Designing a minibinder against phosphoribosyl-AMP cyclohydrolase

The target is a bacterial phosphoribosyl-AMP cyclohydrolase.

Target sequence: MSRKWLNKVKWDDHGLVPVIVQEQGSNDVLMFAFMNREALQKTVETGEAVFWSRSRKRLWHKGEESGHIQQVHEIRLDCDEDVVLLRVTQVGGIACHTGRHACFFQKFEGTAEDGDWHTVEPVLKNPDDIYAGKPGHNHE

Starting binder sequence: MPEDNMTPEEEREFVEGNSGMVLDDMEYTRDELVEILEEKGIEGLREVLREVLEEPAFSNYYSKRQRELLVERFVELAEERRRQ

Here is the predicted structure of the unmutated complex.
């Protein structure tokens, strides 16, 4: 089978490429992950983001269990051909298991001498979470 | 105002409502949970799940009680899937 487009990617020494996942429209960066050749091929075939789990050493179809899949609109390769960008719709609007829109929610603030990391994004209520209540609710 | 004042029922529903996203980010499918259940038995599956949920990516955001609720939810999902 012809898979010559897979060979364009400069896979690292472990057969992986880093992947940046960006929300179509807002351009927010949702998360970072890795793909091997099979993961990239399945992403193209399904139109949904499939990654390679370094910790489990197998394919990881993001959102398969929750239904919060990432529907792929574009797949781009960077100028050095060693990073992939996915532009997606995040079904459900929450990409992070913490309940936040994106996984990059800790911000460095301050100087080298007294800086630190601070949470700067809220936990969002998922559509089914009537009881998470307070607020939000409760006051915001 | 009040921060974590959920009733036990509200907490369970919150945890269960998020459980699919947690399972996704633990990078397990239901079929893989069944494989672990069959290989290691029910307590073996619990031990695997507890170990993963103790990683900071989860334990920073879910209390020990909430992580035990997640473990039991995932055991239930594995048992349900095995019967299919």
């Amino acid at each position: 089978m012809s898979r010559k487009w897979l060979n364009k990617v400069k896979w690292d020494d472990h057969g992986l490429v880093p992947v940046i996942v960006q929300e179509q429209g807002s351009n927010d960066v949702l998360m970072f992950a890795f793909m091997n050749r099979e993961a990239l091929q399945k992403t193209v075939e399904t139109g949904e983001a499939v990654f390679w789990s370094r910790s489990r050493k197998r394919l990881w179809h993001k959102g398969e269990e929750s239904g919060h899949i990432q529907q792929v609109h574009e797949i781009r390769l960077d100028c050095d051909e060693d990073v992939v960008l996915l532009r997606v719709t995040q079904v459900g609007g929450i990409a992070c298991h913490t309940g936040r829109h994106a996984c990059f929610f800790q911000k460095f603030e301050g100087t080298a001498e007294d800086g630190d990391w601070h949470t700067v994004e809220p936990v969002l209520k998922n559509p089914d979470d009537i009881y998470a209540g307070k607020p939000g609710h409760n006051h915001e | 105002m009040p921060e974590d004042n959920m009733t036990p029922e509200e907490e369970r529903e919150f945890v269960e409502g998020n459980s699919g996203m947690v399972l996704d980010d633990m990078e397990y499918t239901r079929d893989e949970l069944v494989e672990i259940l069959e290989e290691k038995g029910i307590e073996g599956l619990r031990e695997v799940l507890r170990e993963v949920l103790e990683e900071p990516a989860f334990s920073n955001y879910y209390s020990k009680r909430q992580r035990e609720l997640l473990v039991e939810r995932f055991v239930e999902l594995a048992e349900e899937r095995r019967r299919q």

Every structure and outcome here is a computed prediction, not a laboratory measurement.

1. Binder loop residue E27 hydrogen-bonds to target S53 and S55, rests against S53 and W60, and makes a backbone hydrogen bond to R58. Is E27->M neutral for predicted binding? Yes, it is about neutral, and the starting design remains the running best. The pose shifts, and methionine lies against target S53, R56 and W60. Its packing may make up for the lost hydrogen bonds.

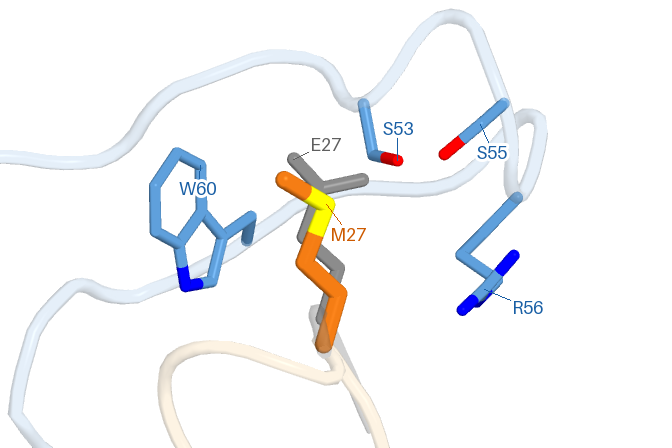
E27->M, with the old side chain in gray, the new one in orange, and target S53, S55, R56 and W60 in blue. Each close-up shows one of several predicted models, with close polar atoms joined by dashes; the text counts only contacts that most of the models share.

2. In binder helix 4, F58 leans on target H97. Does F58->N sacrifice predicted binding strength? Yes, it does, and F58 stays. The variant cannot be placed reliably on the target. A small polar amide is probably a poor replacement for an aromatic ring against histidine.

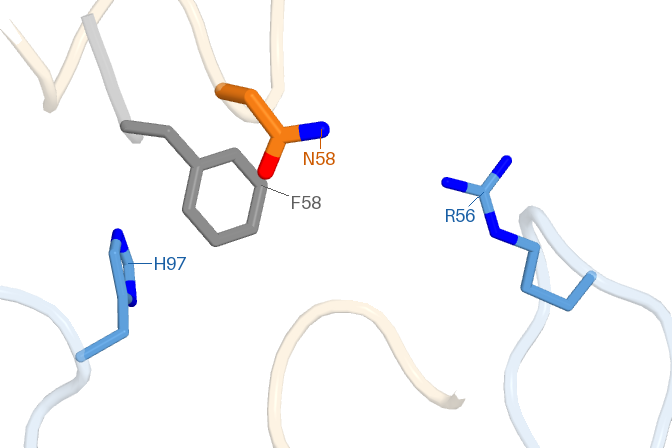
F58->N, shown with target R56 and H97.

3. E10, in binder helix 1, has no consistent contact with the target. Would E10->F be expected to give a better binder? No, a worse one, so it is dropped. No dependable pose emerges, and the contacts do not explain the decline.

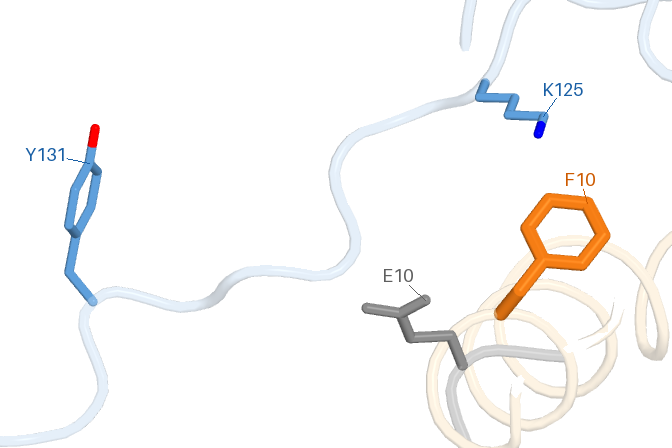
E10->F, shown with target K125 and Y131.

4. The binder's N-terminal M1 also lacks a lasting target contact. Is M1->Q neutral as far as modelled binding goes? No, it is detrimental, and the starting design stands. The binder's placement becomes uncertain, for no reason evident at the interface.

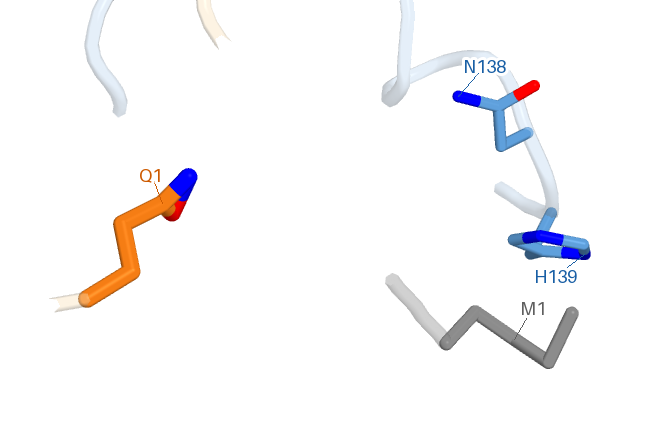
M1->Q, with the variant laid onto the earlier design's pose and target N138 and H139 drawn.

5. G20, in binder helix 1, only grazes target S66. Does G20->L cost any predicted strength? No, strength improves greatly, and this variant becomes the running best. Leucine packs against target E65 and S66, probably filling space that glycine leaves empty, and it may also steady the helix. Elsewhere, binder Y62 gains packing and a further hydrogen bond with target H97. Binder D25 loses a hydrogen bond to that histidine, and binder E27 loses its backbone bond to target R58.

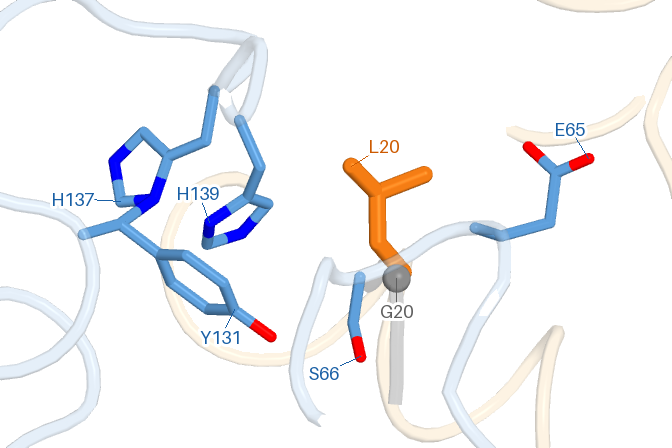
G20->L, shown with target E65, S66, Y131, H137 and H139.

6. Binder L23 touches target E65, and binder E27 meets target S53, S55 and W60. Binder loop residue E55 forms a salt bridge with target R56, while binder F58 contacts target H97. Would combining L23->M, E27->L, E55->F and F58->Y give a better predicted binder? No, a far worse one, and none is kept. M23 and Y58 retain the old packing, but L27 makes only a backbone hydrogen bond to target R56, and F55 finds no stable partner. Binder D25 loses its salt bridge to target K62, and the hydrogen bonds around target H97 rearrange. The lost charge pairs may matter, though no single substitution can be blamed.

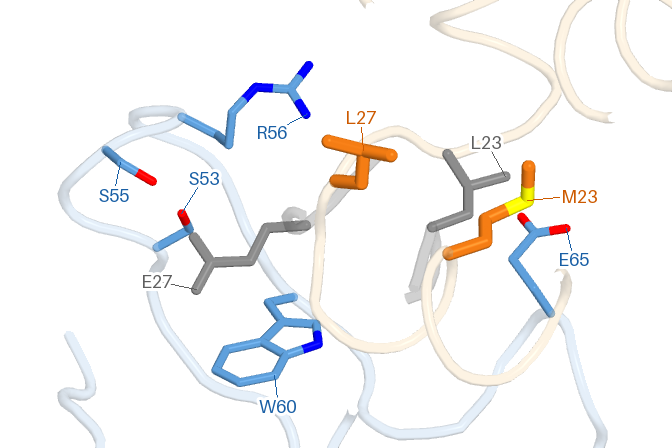
E27->L and L23->M, shown with target S53, S55, R56, W60 and E65.

7. M21, in binder helix 1, nestles against target H68, I94 and H97. Is M21->Y a neutral change in the prediction? No, it is strongly detrimental, so M21 stays. Tyrosine hydrogen-bonds to target H68 and packs against H68 and N126, but leaves I94 and H97. Binder Y62 also loses its side-chain contacts with target H97. The rigid ring seems to fit this patch less well than flexible methionine.

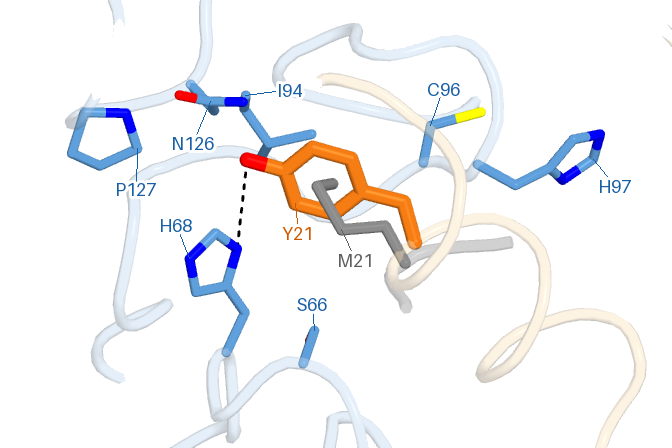
M21->Y, shown with target residues including H68, I94, H97 and N126.

8. In binder helix 1, E16 brushes target Y131 and P135, L20 meets target E65 and S66, and M21 meets target H68, I94 and H97. Binder loop residue Y62 packs and hydrogen-bonds with target H97. Do E16->S, L20->K, M21->G and Y62->F together sacrifice modelled strength? Yes, a great deal, and all are discarded. The variant has no trustworthy pose. Losing hydrophobic packing at binder positions 20 and 21 is a plausible cause, but the effects cannot be separated.

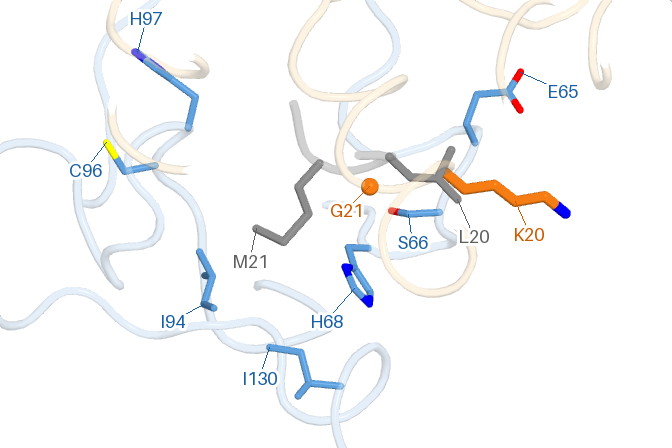
M21->G and L20->K, shown with target residues including E65, S66, H68, I94 and H97.

9. E32, in binder helix 2, lies against target R58 and forms a salt bridge with it. Would E32->Q be expected to outdo the running best? Yes, it gives a better predicted binder and is carried forward with L20. Glutamine keeps the packing and hydrogen-bonds to the arginine. A neutral amide may cost less to withdraw from water while still offering a polar partner.

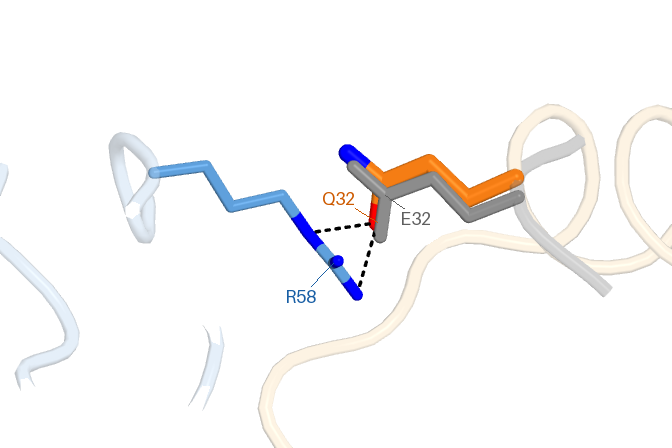
E32->Q, shown with target R58.

10. V22, in binder helix 1, makes only glancing contact with target H97. Is V22->M neutral for computed binding? Yes, roughly, so the running best is unchanged. Methionine packs against target H97, while binder Y62 loses packing and a hydrogen bond there. The gain and loss may cancel.

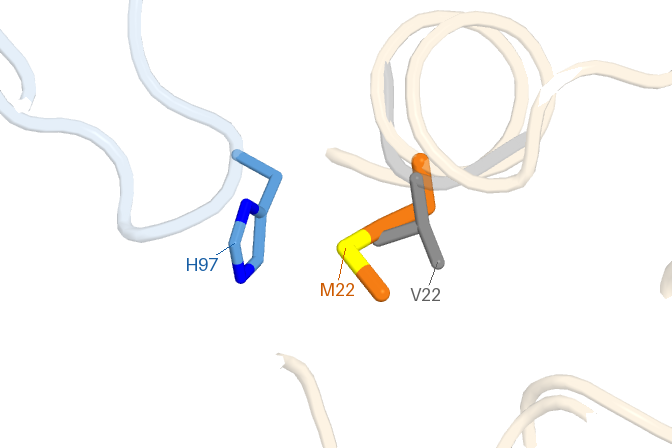
V22->M, shown with target H97.

11. In the running best, binder E27 engages target S53, S55 and W60, with a backbone hydrogen bond to R58. Does E27->G give up predicted strength? Yes, it does, and it is set aside. Only the backbone bond survives at this position, the pose moves, and binder Y62 loses contacts with target H97. A side chain here probably helps seat the loop.

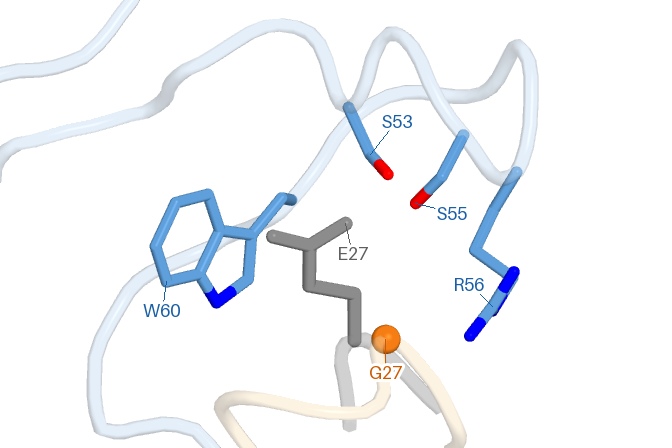
E27->G, shown with target S53, S55, R56 and W60.

12. Y61, in binder helix 4, sits against target T98 and F105. Would Y61->F make a better binder in the model? No, an equivalent one, and Y61 stays. Phenylalanine keeps the same contacts, suggesting that the ring does the work and the hydroxyl adds little.

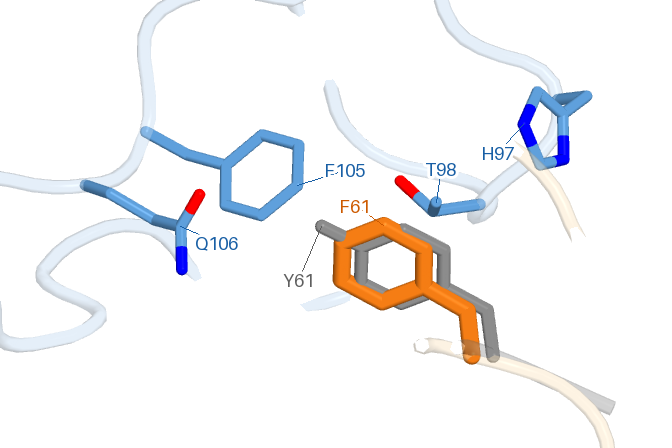
Y61->F, shown with target H97, T98, F105 and Q106.

13. Binder E10 still has no regular partner on the target. Is E10->W neutral for predicted binding? Yes, about neutral, and it is not adopted. Tryptophan makes no lasting contact either. Aromatic bulk alone therefore seems unlikely to explain the setback with phenylalanine, which is tested in the starting design, without L20 and Q32.

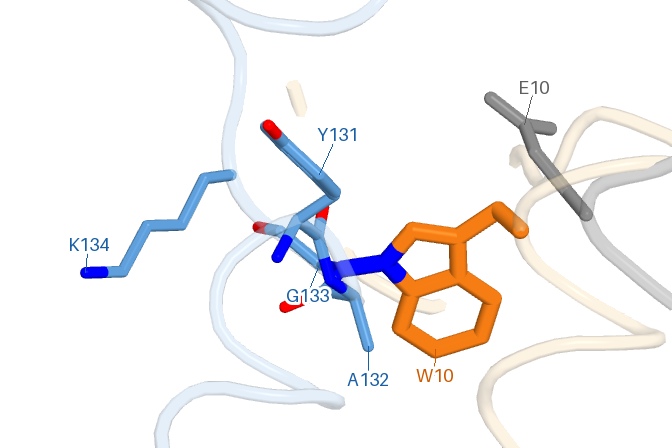
E10->W, shown with target Y131, A132, G133 and K134.

14. Binder E27 hydrogen-bonds to target S53, S55 and R58 and packs against S53 and W60. Does E27->Q sacrifice computed strength? No, strength is preserved, and the running best stands. Glutamine keeps the packing and the bond to target S53 but loses the others, so the negative charge appears dispensable.

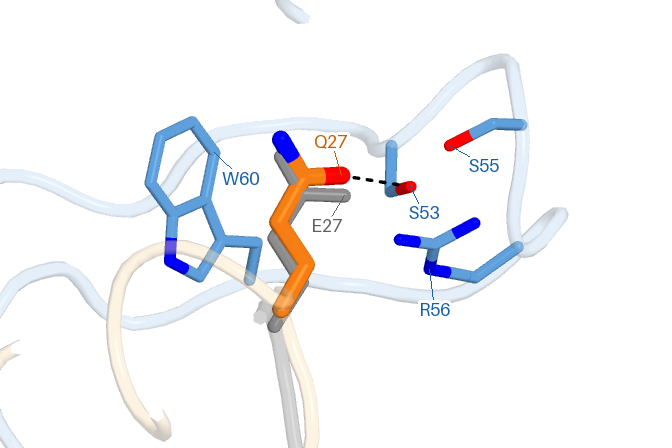
E27->Q, shown with target S53, S55, R56 and W60.

15. In binder helix 1, E9 skims target Y131, F14 has no persistent contact, and V22 just reaches target H97. Binder E27 engages target S53, S55, R58 and W60. Would E9->T, F14->W, V22->M and E27->M together give a better predicted binder? Yes, and this variant becomes the running best. T9 and W14 have no steady partners, and M22 only grazes target H97. M27 packs against target S53, R56 and W60 and keeps the backbone bond to R58. Binder M21 and L23 lose their packing with target H68 and E65, respectively, and binder Y62 loses a hydrogen bond to target H97. Each new methionine is neutral alone in an earlier variant, and the contacts do not explain the joint gain.

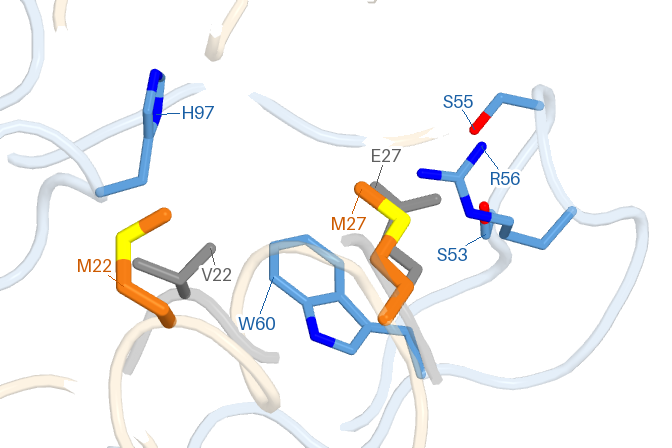
E27->M and V22->M, shown with target S53, S55, R56, W60 and H97.

16. Binder M27 now lies against target S53, R56 and W60, with its backbone bond to R58. Is M27->Y neutral for modelled binding? No, it is highly detrimental, and M27 stays. Tyrosine keeps the same partners, though binder T29 loses contact with target E64. The bulky ring may strain the loop, but the contacts hardly account for so large a drop.

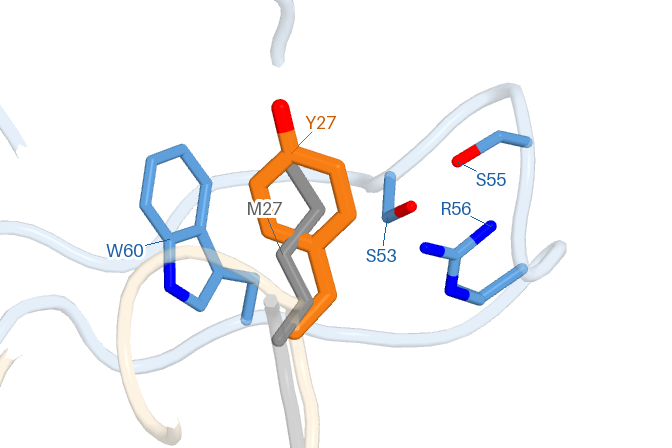
M27->Y, shown with target S53, S55, R56 and W60.

The best design overall is variant 15, carrying E9->T, F14->W, G20->L, V22->M, E27->M and E32->Q. It is predicted to bind far better than the start, with a confidently modelled interface.

Final binder sequence: MPEDNMTPTEEREWVEGNSLMMLDDMMYTRDQLVEILEEKGIEGLREVLREVLEEPAFSNYYSKRQRELLVERFVELAEERRRQ

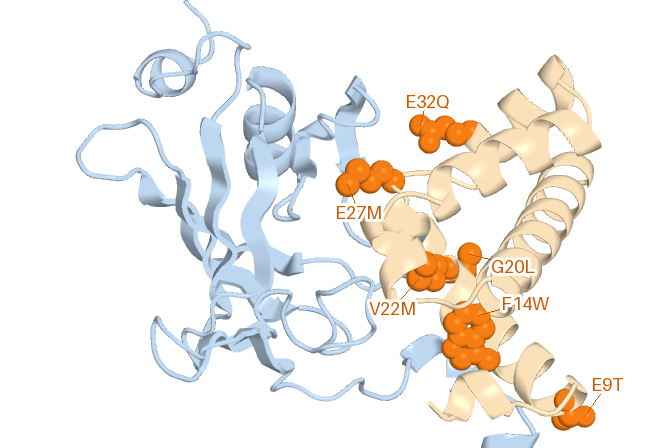
The final complex, with the target in pale blue, the binder in pale orange, and side chains that differ from the start as orange spheres.

The predictions favor hydrophobic packing from binder helix 1. Leucine at position 20, against target E65 and S66, gives the clearest single gain, and methionine at 21 suits target I94 much better than tyrosine does. At binder position 32, glutamine is preferred to glutamate opposite target R58. Binder position 27 accepts a flexible, medium-sized side chain (methionine, glutamate or glutamine) against target S53 and W60. Aromatic rings suit binder position 58, against target H97, and position 61, against target T98 and F105.

The final model also holds a polar network that no substitution tests directly. Binder D24 hydrogen-bonds to target W60 and E64 through S66, while binder D25, R30 and E55 form salt bridges with target K62, E65 and R56, respectively. The predictions favor designs that keep this network and avoid tyrosine at binder positions 21 and 27, glycine at 20 and 27, and asparagine at 58.